# Fitting a minibinder to a Chitinophaga receiver domain

The starting design was a 65-residue minibinder that laid two helices against its target, a response regulator receiver domain-containing protein from Chitinophaga. All structures and binding effects here were predicted computationally, and none was measured in an experiment.

Target sequence: MKHTILHADDDTMFSRMVKLVLEQGGFEVHNAYDGESAWMLFNKMSFDSCLLDIRMPGLNGIDLGERIRNADKEVPIIYLSGEDPVLVEKEVFGRGGGNGYVSKSFRMKDLKTLLNKHLDIHQKQFKKWI

Starting binder: MSAEETFEFMLEMLVMLFKGRPPPSEEELERFRELVRDLKANGSIPGMSGSSYRLLIDFADELLA

Backbone model:
């Protein structure tokens, strides 16, 4: 059974690319493009982890993470953000209930490694392309 | 092409290359290589975030390698 990720980020191009990359790695990714839609999905489905952007209009990622953590004390929450970690770290690991933080400055080759570090999951290798 | 049109074409090609079924034709693959080269020379795509651009190009490079 695939590891199922809820990904909340209002940048639709970025989100669609993350989904493609992670599905190449064997994940199943469900994108939501705002915090309220993400919250609705979280309540409709079971997710093995959450990947949250911080800056979203309306219900932001910290508010969303707080709701998720109040509903599920165990689900891994990883923040994927372009913010300086020093500036957001307190909120991410405090009220945001986060287990990890990944900077959007990553290279694609590093995304899988960074997520595995924070999700403590067995990741199938990327399918060989050649 | 607009940023949106460029993104959609790139995504379709990336899915084709990732899934391998149906594989792209040699003509499609060559056009894709040319587009990737041109986009890399530009360094950005107007209307696309830097993060999206970077991820798109990195993924294309990996699949074409």
């Amino acid at each position: 059974m695939k590891h199922t990720i809820l990904h909340a980020d209002d940048d639709t191009m970025f989100s669609r690319m993350v989904k493609l990359v992670l599905e190449q790695g064997g994940f199943e990714v469900h994108n939501a493009y705002d915090g309220e839609s993400a919250w609705m999905l979280f309540n409709k489905m079971s997710f093995d982890s959450c990947l949250l952007d911080i800056r979203m209009p309306g219900l932001n990622g910290i508010d969303l993470g707080e709701r998720i953590r109040n509903a599920d004390k165990e689900v891994p929450i990883i923040y994927l953000s372009g913010e300086d970690p020093v500036l957001v770290e307190k909120e991410v690991f405090g009220r945001g209930g986060g287990n990890g933080y990944v900077s959007k400055s990553f290279r694609m080759k590093d995304l899988k490694t960074l997520l595995n570090k924070h999700l403590d999951i067995h990741q199938k290798q990327f399918k060989k392309w050649i | 092409m607009s940023a949106e049109e460029t993104f959609e074409f790139m995504l379709e090609m990336l899915v084709m290359l990732f899934k391998g079924r149906p594989p792209p034709s040699e003509e499609e693959l060559e056009r894709f290589r040319e587009l990737v080269r041109d986009l890399k020379a530009n360094g950005s795509i107007p209307g696309m975030s830097g993060s999206s651009y970077r991820l798109l190009i990195d993924f294309a490079d990996e699949l074409l390698a």

On the binder's helix 1, F7, L14, V15 and F18 lined a helical stretch of the target running from M13 to Q24, and E8 formed a salt bridge with target R16. In a binder loop, M48 touched target M13 and S49 hydrogen-bonded to target D11. Helix 3 set L55, L56 and F59 against a hydrophobic patch that included target F14, M17, V21 and M108, with polar contacts on either side.

Each variant added a mutation to the template, meaning the best design up to that point, and was judged against it.

## Around the rim of the interface

With R54W, the binder was predicted to bind about as strongly as the starting template. R54, on helix 3, had hydrogen-bonded to the backbone of target K104, whereas the tryptophan found no lasting partner. The binder shifted, giving up helix 3 contacts with target F14 and M17 while helix 1 gained contacts with target R16, V21 and Q24. These changes may have offset one another, and R54 stayed.

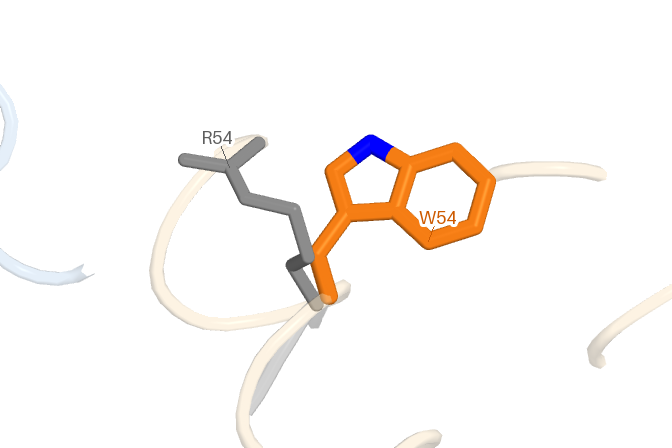
R54W, with the old binder laid onto the new pose, the old side chain gray and the new one orange; target residues, blue in the close-ups, are too distant to appear here. The close-ups each come from a single predicted structure, whose polar contacts are dashed; the text counts only contacts that most of the models share.

Once S49A was in the sequence, predicted affinity was lower. Alanine lacks the hydroxyl with which this loop serine had hydrogen-bonded to target D11, and the variant could not be placed on the target with confidence. That bond may have helped to locate the loop, and the template kept its serine.

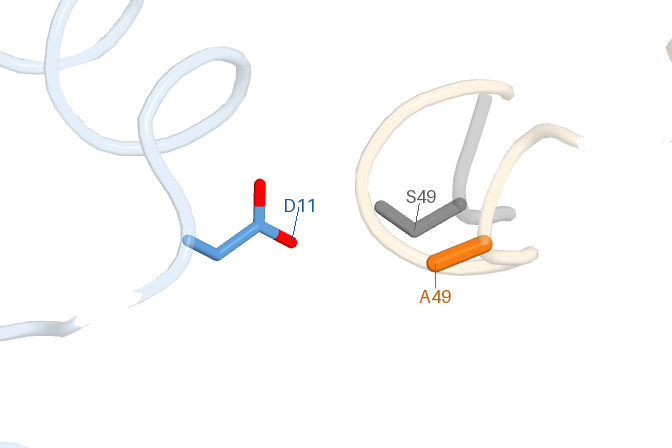
S49A beside target D11.

F7R was a roughly neutral change for modelled binding and was not adopted. The helix 1 phenylalanine had covered target M13, R16 and M17, while arginine touched only M13. In a shifted pose, binder M10, L11 and F18 picked up packing, but S49 let go of target D11, and S51 and S52 of target F14. The new packing perhaps compensated, even for the lost S49 bond.

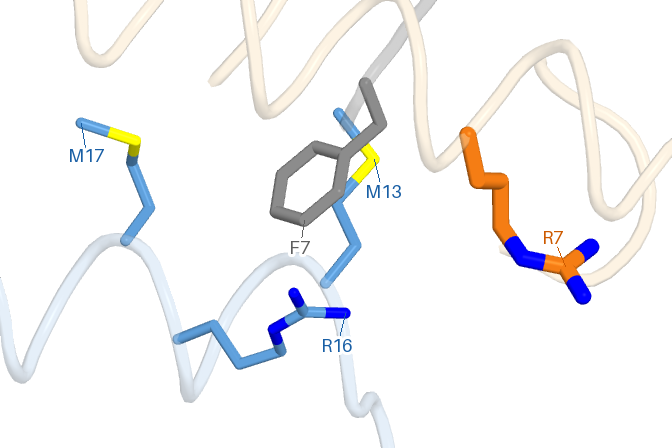
F7R with target M13, R16 and M17.

## The hydrophobic face

The F18M variant outperformed the template in predicted binding. On helix 1, the phenylalanine had rested against target Q24 and W129. Methionine kept Q24 and exchanged W129 for L20, so its flexible chain may have followed the surface of the target helix better than a rigid ring could. This variant became the template.

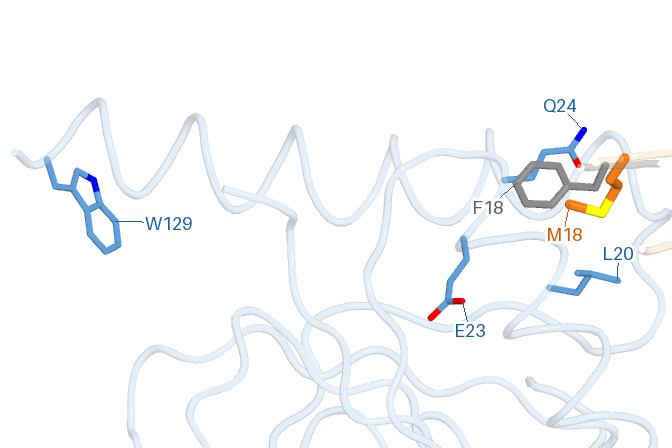
F18M among target L20, E23, Q24 and W129.

After F59M, the binder was predicted to hold the target far more tightly. In the template, this helix 3 ring had touched target L20, V21, Q24 and M108. Methionine kept V21 and M108 and reached M17, leaving it with only nonpolar partners. A slimmer side chain plausibly nested better among them, even though binder L55 lost its packing against target V18, and binder D58 against target M108. F59M was carried forward alongside F18M.

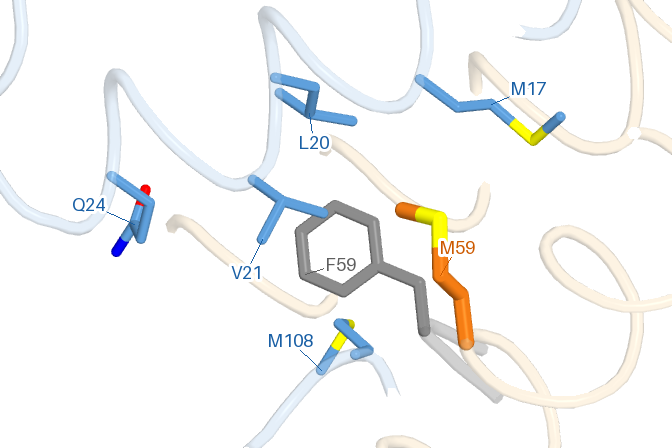
F59M with target M17, L20, V21, Q24 and M108.

Carrying L55V, the design was expected to be a far weaker binder than this new template. The helix 3 leucine had sat against target F14, M17 and F106, and valine traded F106 for M108. Binder S51 also lost touch with target K104, and binder D58 lost its hydrogen bond to the target M108 backbone. Valine is shorter and less suited to a helix, which may have unsettled these neighbours.

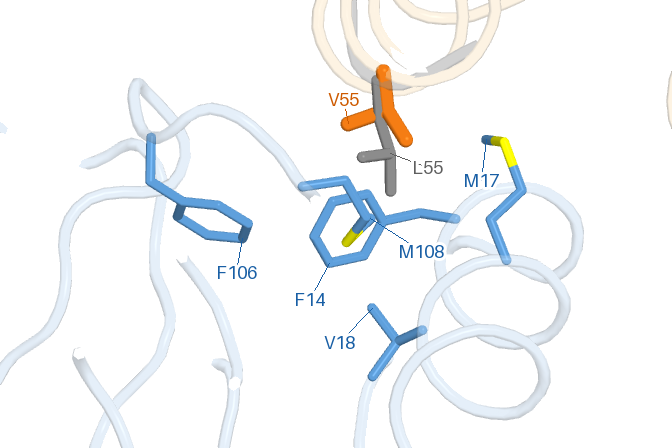
L55V among target F14, M17, V18, F106 and M108.

With L55E at the same position, the binder was predicted to bind much less strongly. It took a different pose, in which the glutamate formed a salt bridge with target R16 in place of the leucine's hydrophobic contacts. Burying a charge against target F14, M17 and F106 was probably too costly. L55 remained.

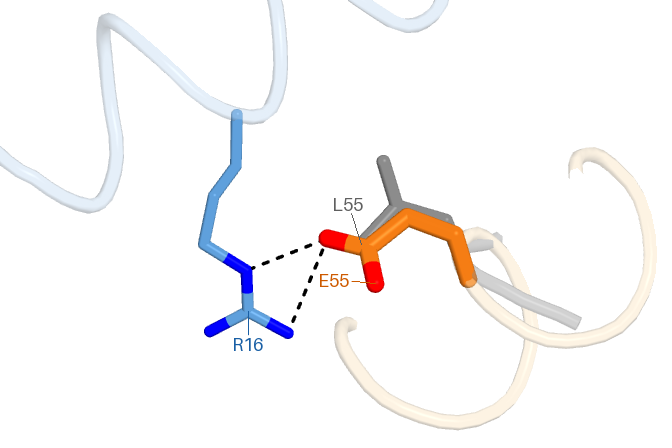
L55E and target R16, with the old binder laid onto the new pose.

Once L56V was in place, computed affinity fell sharply. L56, the next residue along helix 3, had leaned on target M17, and the variant gave no reliable pose to inspect. Valine's shorter reach may have left that methionine poorly covered, so the template's leucine appeared the better fit.

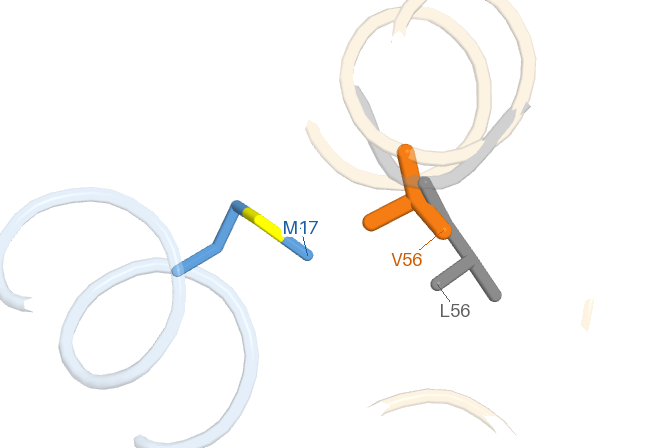
L56V next to target M17.

## The polar side chains of helix 3

D58E was a setback for predicted binding. The aspartate had packed against target R107, paired with its charge and hydrogen-bonded to the backbone of target M108. Glutamate preserved the R107 contacts but lost the backbone bond, presumably because its extra carbon moved the carboxylate out of position. Binder M59 gained contact with target L20, apparently too little to compensate.

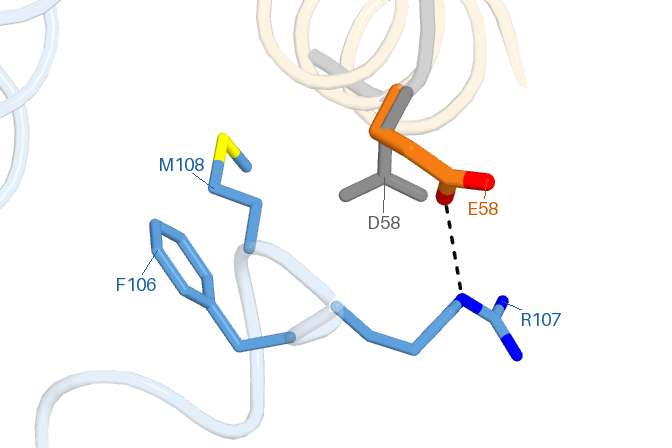
D58E with target F106, R107 and M108.

The E62M variant underperformed the template in the predictions. Near the end of helix 3, the template's E62 formed a salt bridge with target R107, whereas methionine lay against target K109. Packing on a flexible lysine was probably a poor return for the charge pair, and the mutation was dropped.

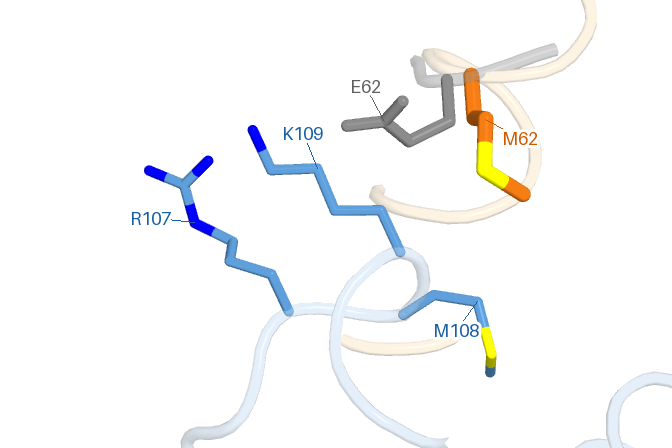
E62M beside target R107, M108 and K109.

After S52M, the modelled grip on the target was far looser. Early in helix 3, the template's serine hydrogen-bonded to target D11 and the backbone of target F14. No dependable pose emerged for the variant. Methionine has no hydroxyl to offer, and it was likely too bulky for a site so close to the target's main chain.

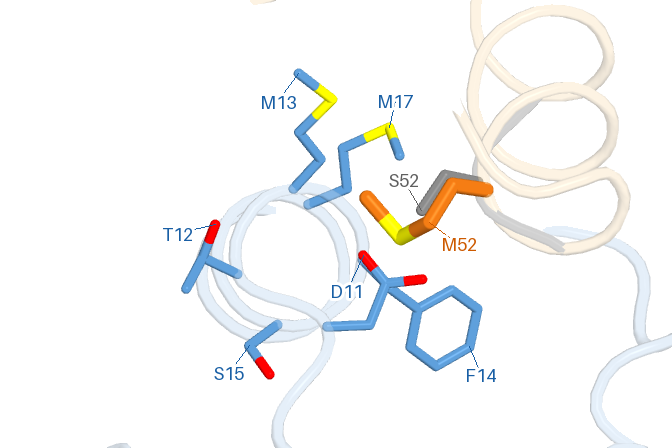
S52M, with the variant laid onto the earlier design's pose, near target D11, M13, F14 and M17.

Carrying D58R, the design was probably a weaker binder, according to the prediction. Arginine hydrogen-bonded to the backbone of target S105 and F106, but the aspartate's links to target R107 and M108 were gone, and binder M59 also came away from M108. A positive side chain could not pair with R107 and may have been repelled by it. D58 stayed.

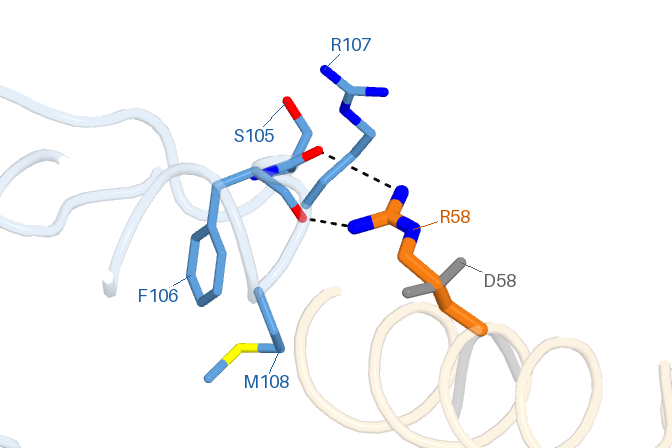
D58R along target S105, F106, R107 and M108.

With E62T, the binder was predicted to bind more strongly. Threonine gave up the salt bridge to target R107 and settled against target M108, while binder M59 gained contact with target L20. E62M had removed the same charge and fared worse, so the benefit more likely came from the way the compact threonine fitted. E62T joined F18M+F59M in the template.

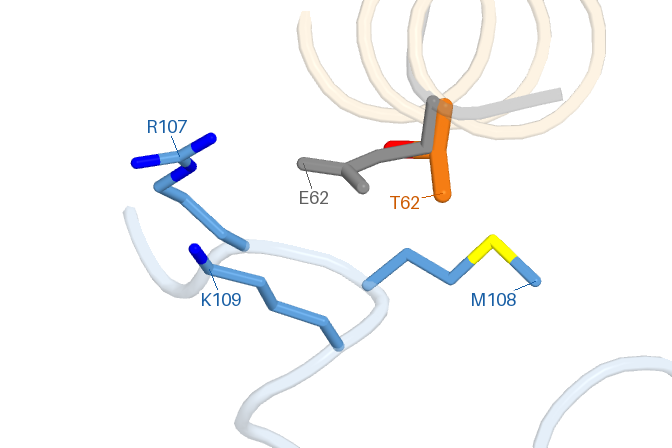
E62T beside target R107, M108 and K109.

Once S52D was introduced, expected affinity was far lower, and the binder's placement became uncertain. Aspartate would put a negative charge next to target D11, where the serine had made a hydrogen bond. Together with S52M, this suggested that the space by target D11 and F14 called for a small, uncharged, polar residue.

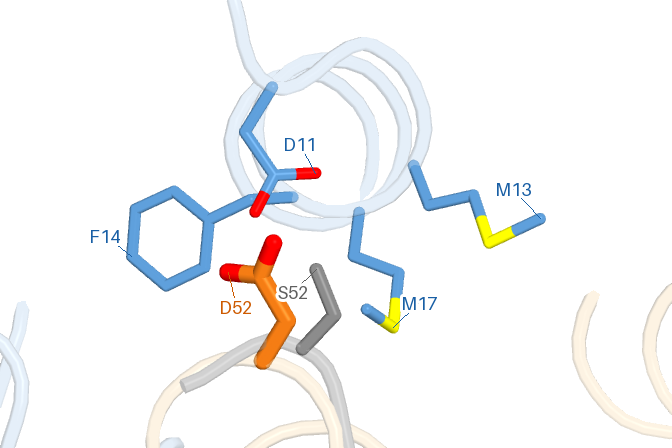
S52D, with the variant laid onto the earlier design's pose, near target D11, M13, F14 and M17.

## Along the target helix

Introduced into the updated template, F7R was again neutral for predicted binding. As before, arginine kept target M13 and lost the ring's contacts with R16 and M17. Binder L11 now touched target M13 and R16, and binder L14 touched target M17, although binder M59 lost target L20. Neighbours on helix 1 seemed able to cover for the ring, but with no gain, F7 was retained.

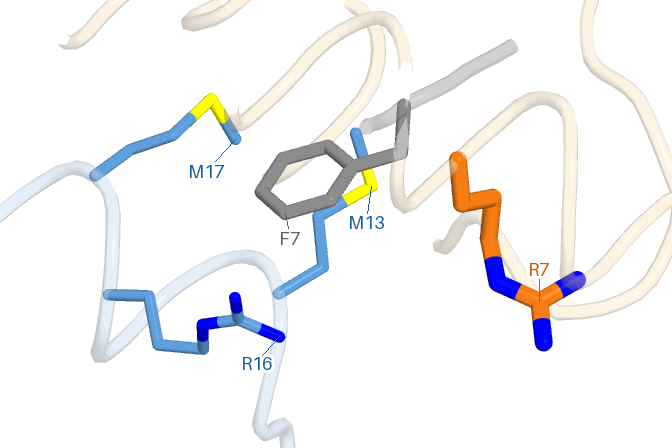
F7R against target M13, R16 and M17.

The M18L variant roughly matched the template in computed binding. Leucine met target L20 and Q24 just as methionine had, and binder L63 gained contact with target M108. This helix 1 site appeared to accept either of these medium-sized hydrophobic side chains. The template kept M18.

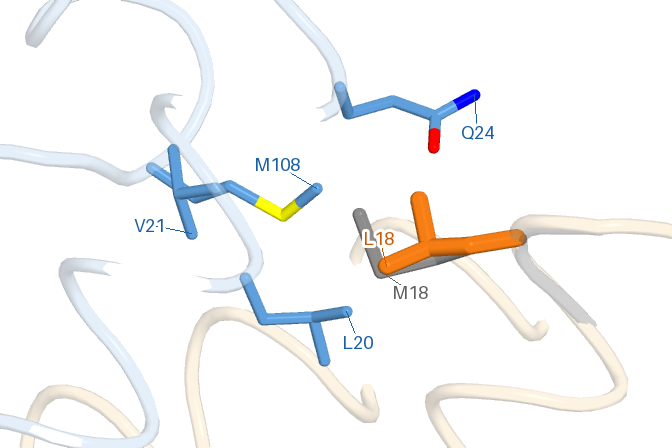
M18L with target L20, V21, Q24 and M108.

After L56G, the binder was expected to hold on much more loosely. With no side chain, glycine only grazed target M17, which the leucine had packed against. Binder L11 gained contact with target R16, and binder L55 with target M108, without rescuing the variant. As with valine, lost reach was a likely cause, and glycine may also have destabilized helix 3.

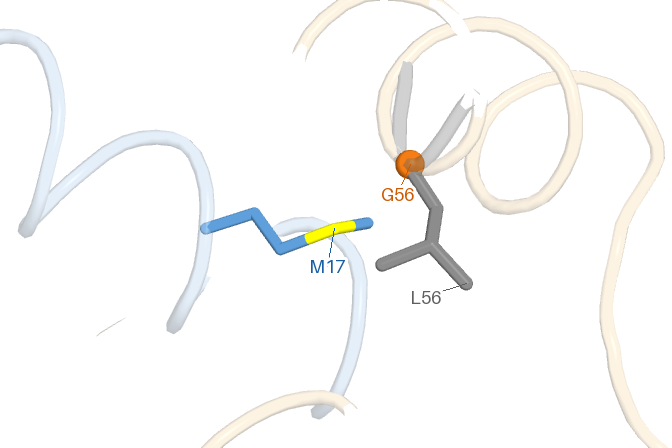
L56G next to target M17.

Carrying S51N, the design was predicted to bind much as the template did. Near the start of helix 3, asparagine touched target F14 and K104, as serine had. Binder D58 lost its salt bridge with target R107, and the contacts did not explain why this carried no clear cost. S51 was kept.

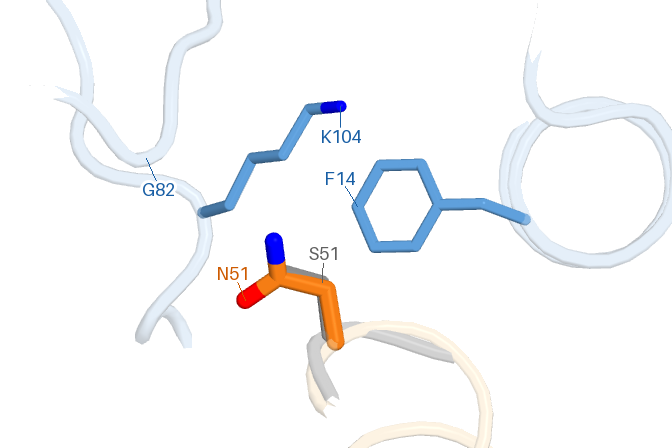
S51N with target F14, G82 and K104.

## The whole interface

The best design overall was F18M+F59M+E62T. It ranked far above the start in predicted binding, and its interface was modelled with confidence.

Final binder: MSAEETFEFMLEMLVMLMKGRPPPSEEELERFRELVRDLKANGSIPGMSGSSYRLLIDMADTLLA

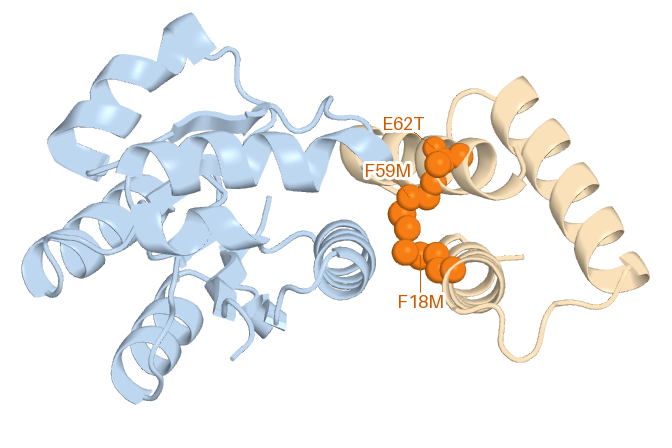
The final complex, with the target pale blue, the binder pale orange and the side chains of F18M+F59M+E62T as orange spheres.

Against this target, the predictions favor a binder whose helix 3 fits closely over the hydrophobic patch. That means leucine at binder position 55 for target F14, M17 and F106, leucine at 56 for target M17, and methionine in preference to phenylalanine at 59. Shortening either leucine, or putting an acid at 55, carried a large predicted cost. On helix 1, position 18 is best served by methionine or leucine facing target L20 and Q24.

Around that core, the predictions favor serines at binder positions 49 and 52 by target D11, an aspartate at 58 that reaches both target R107 and the M108 backbone, and a compact threonine at 62 against target M108. They argue against removing the hydroxyl at 49, adding bulk or negative charge at 52, lengthening the acid or reversing its charge at 58, and placing methionine at 62. Binder positions 7, 51 and 54 tolerated the replacements tried and appear to leave the most freedom.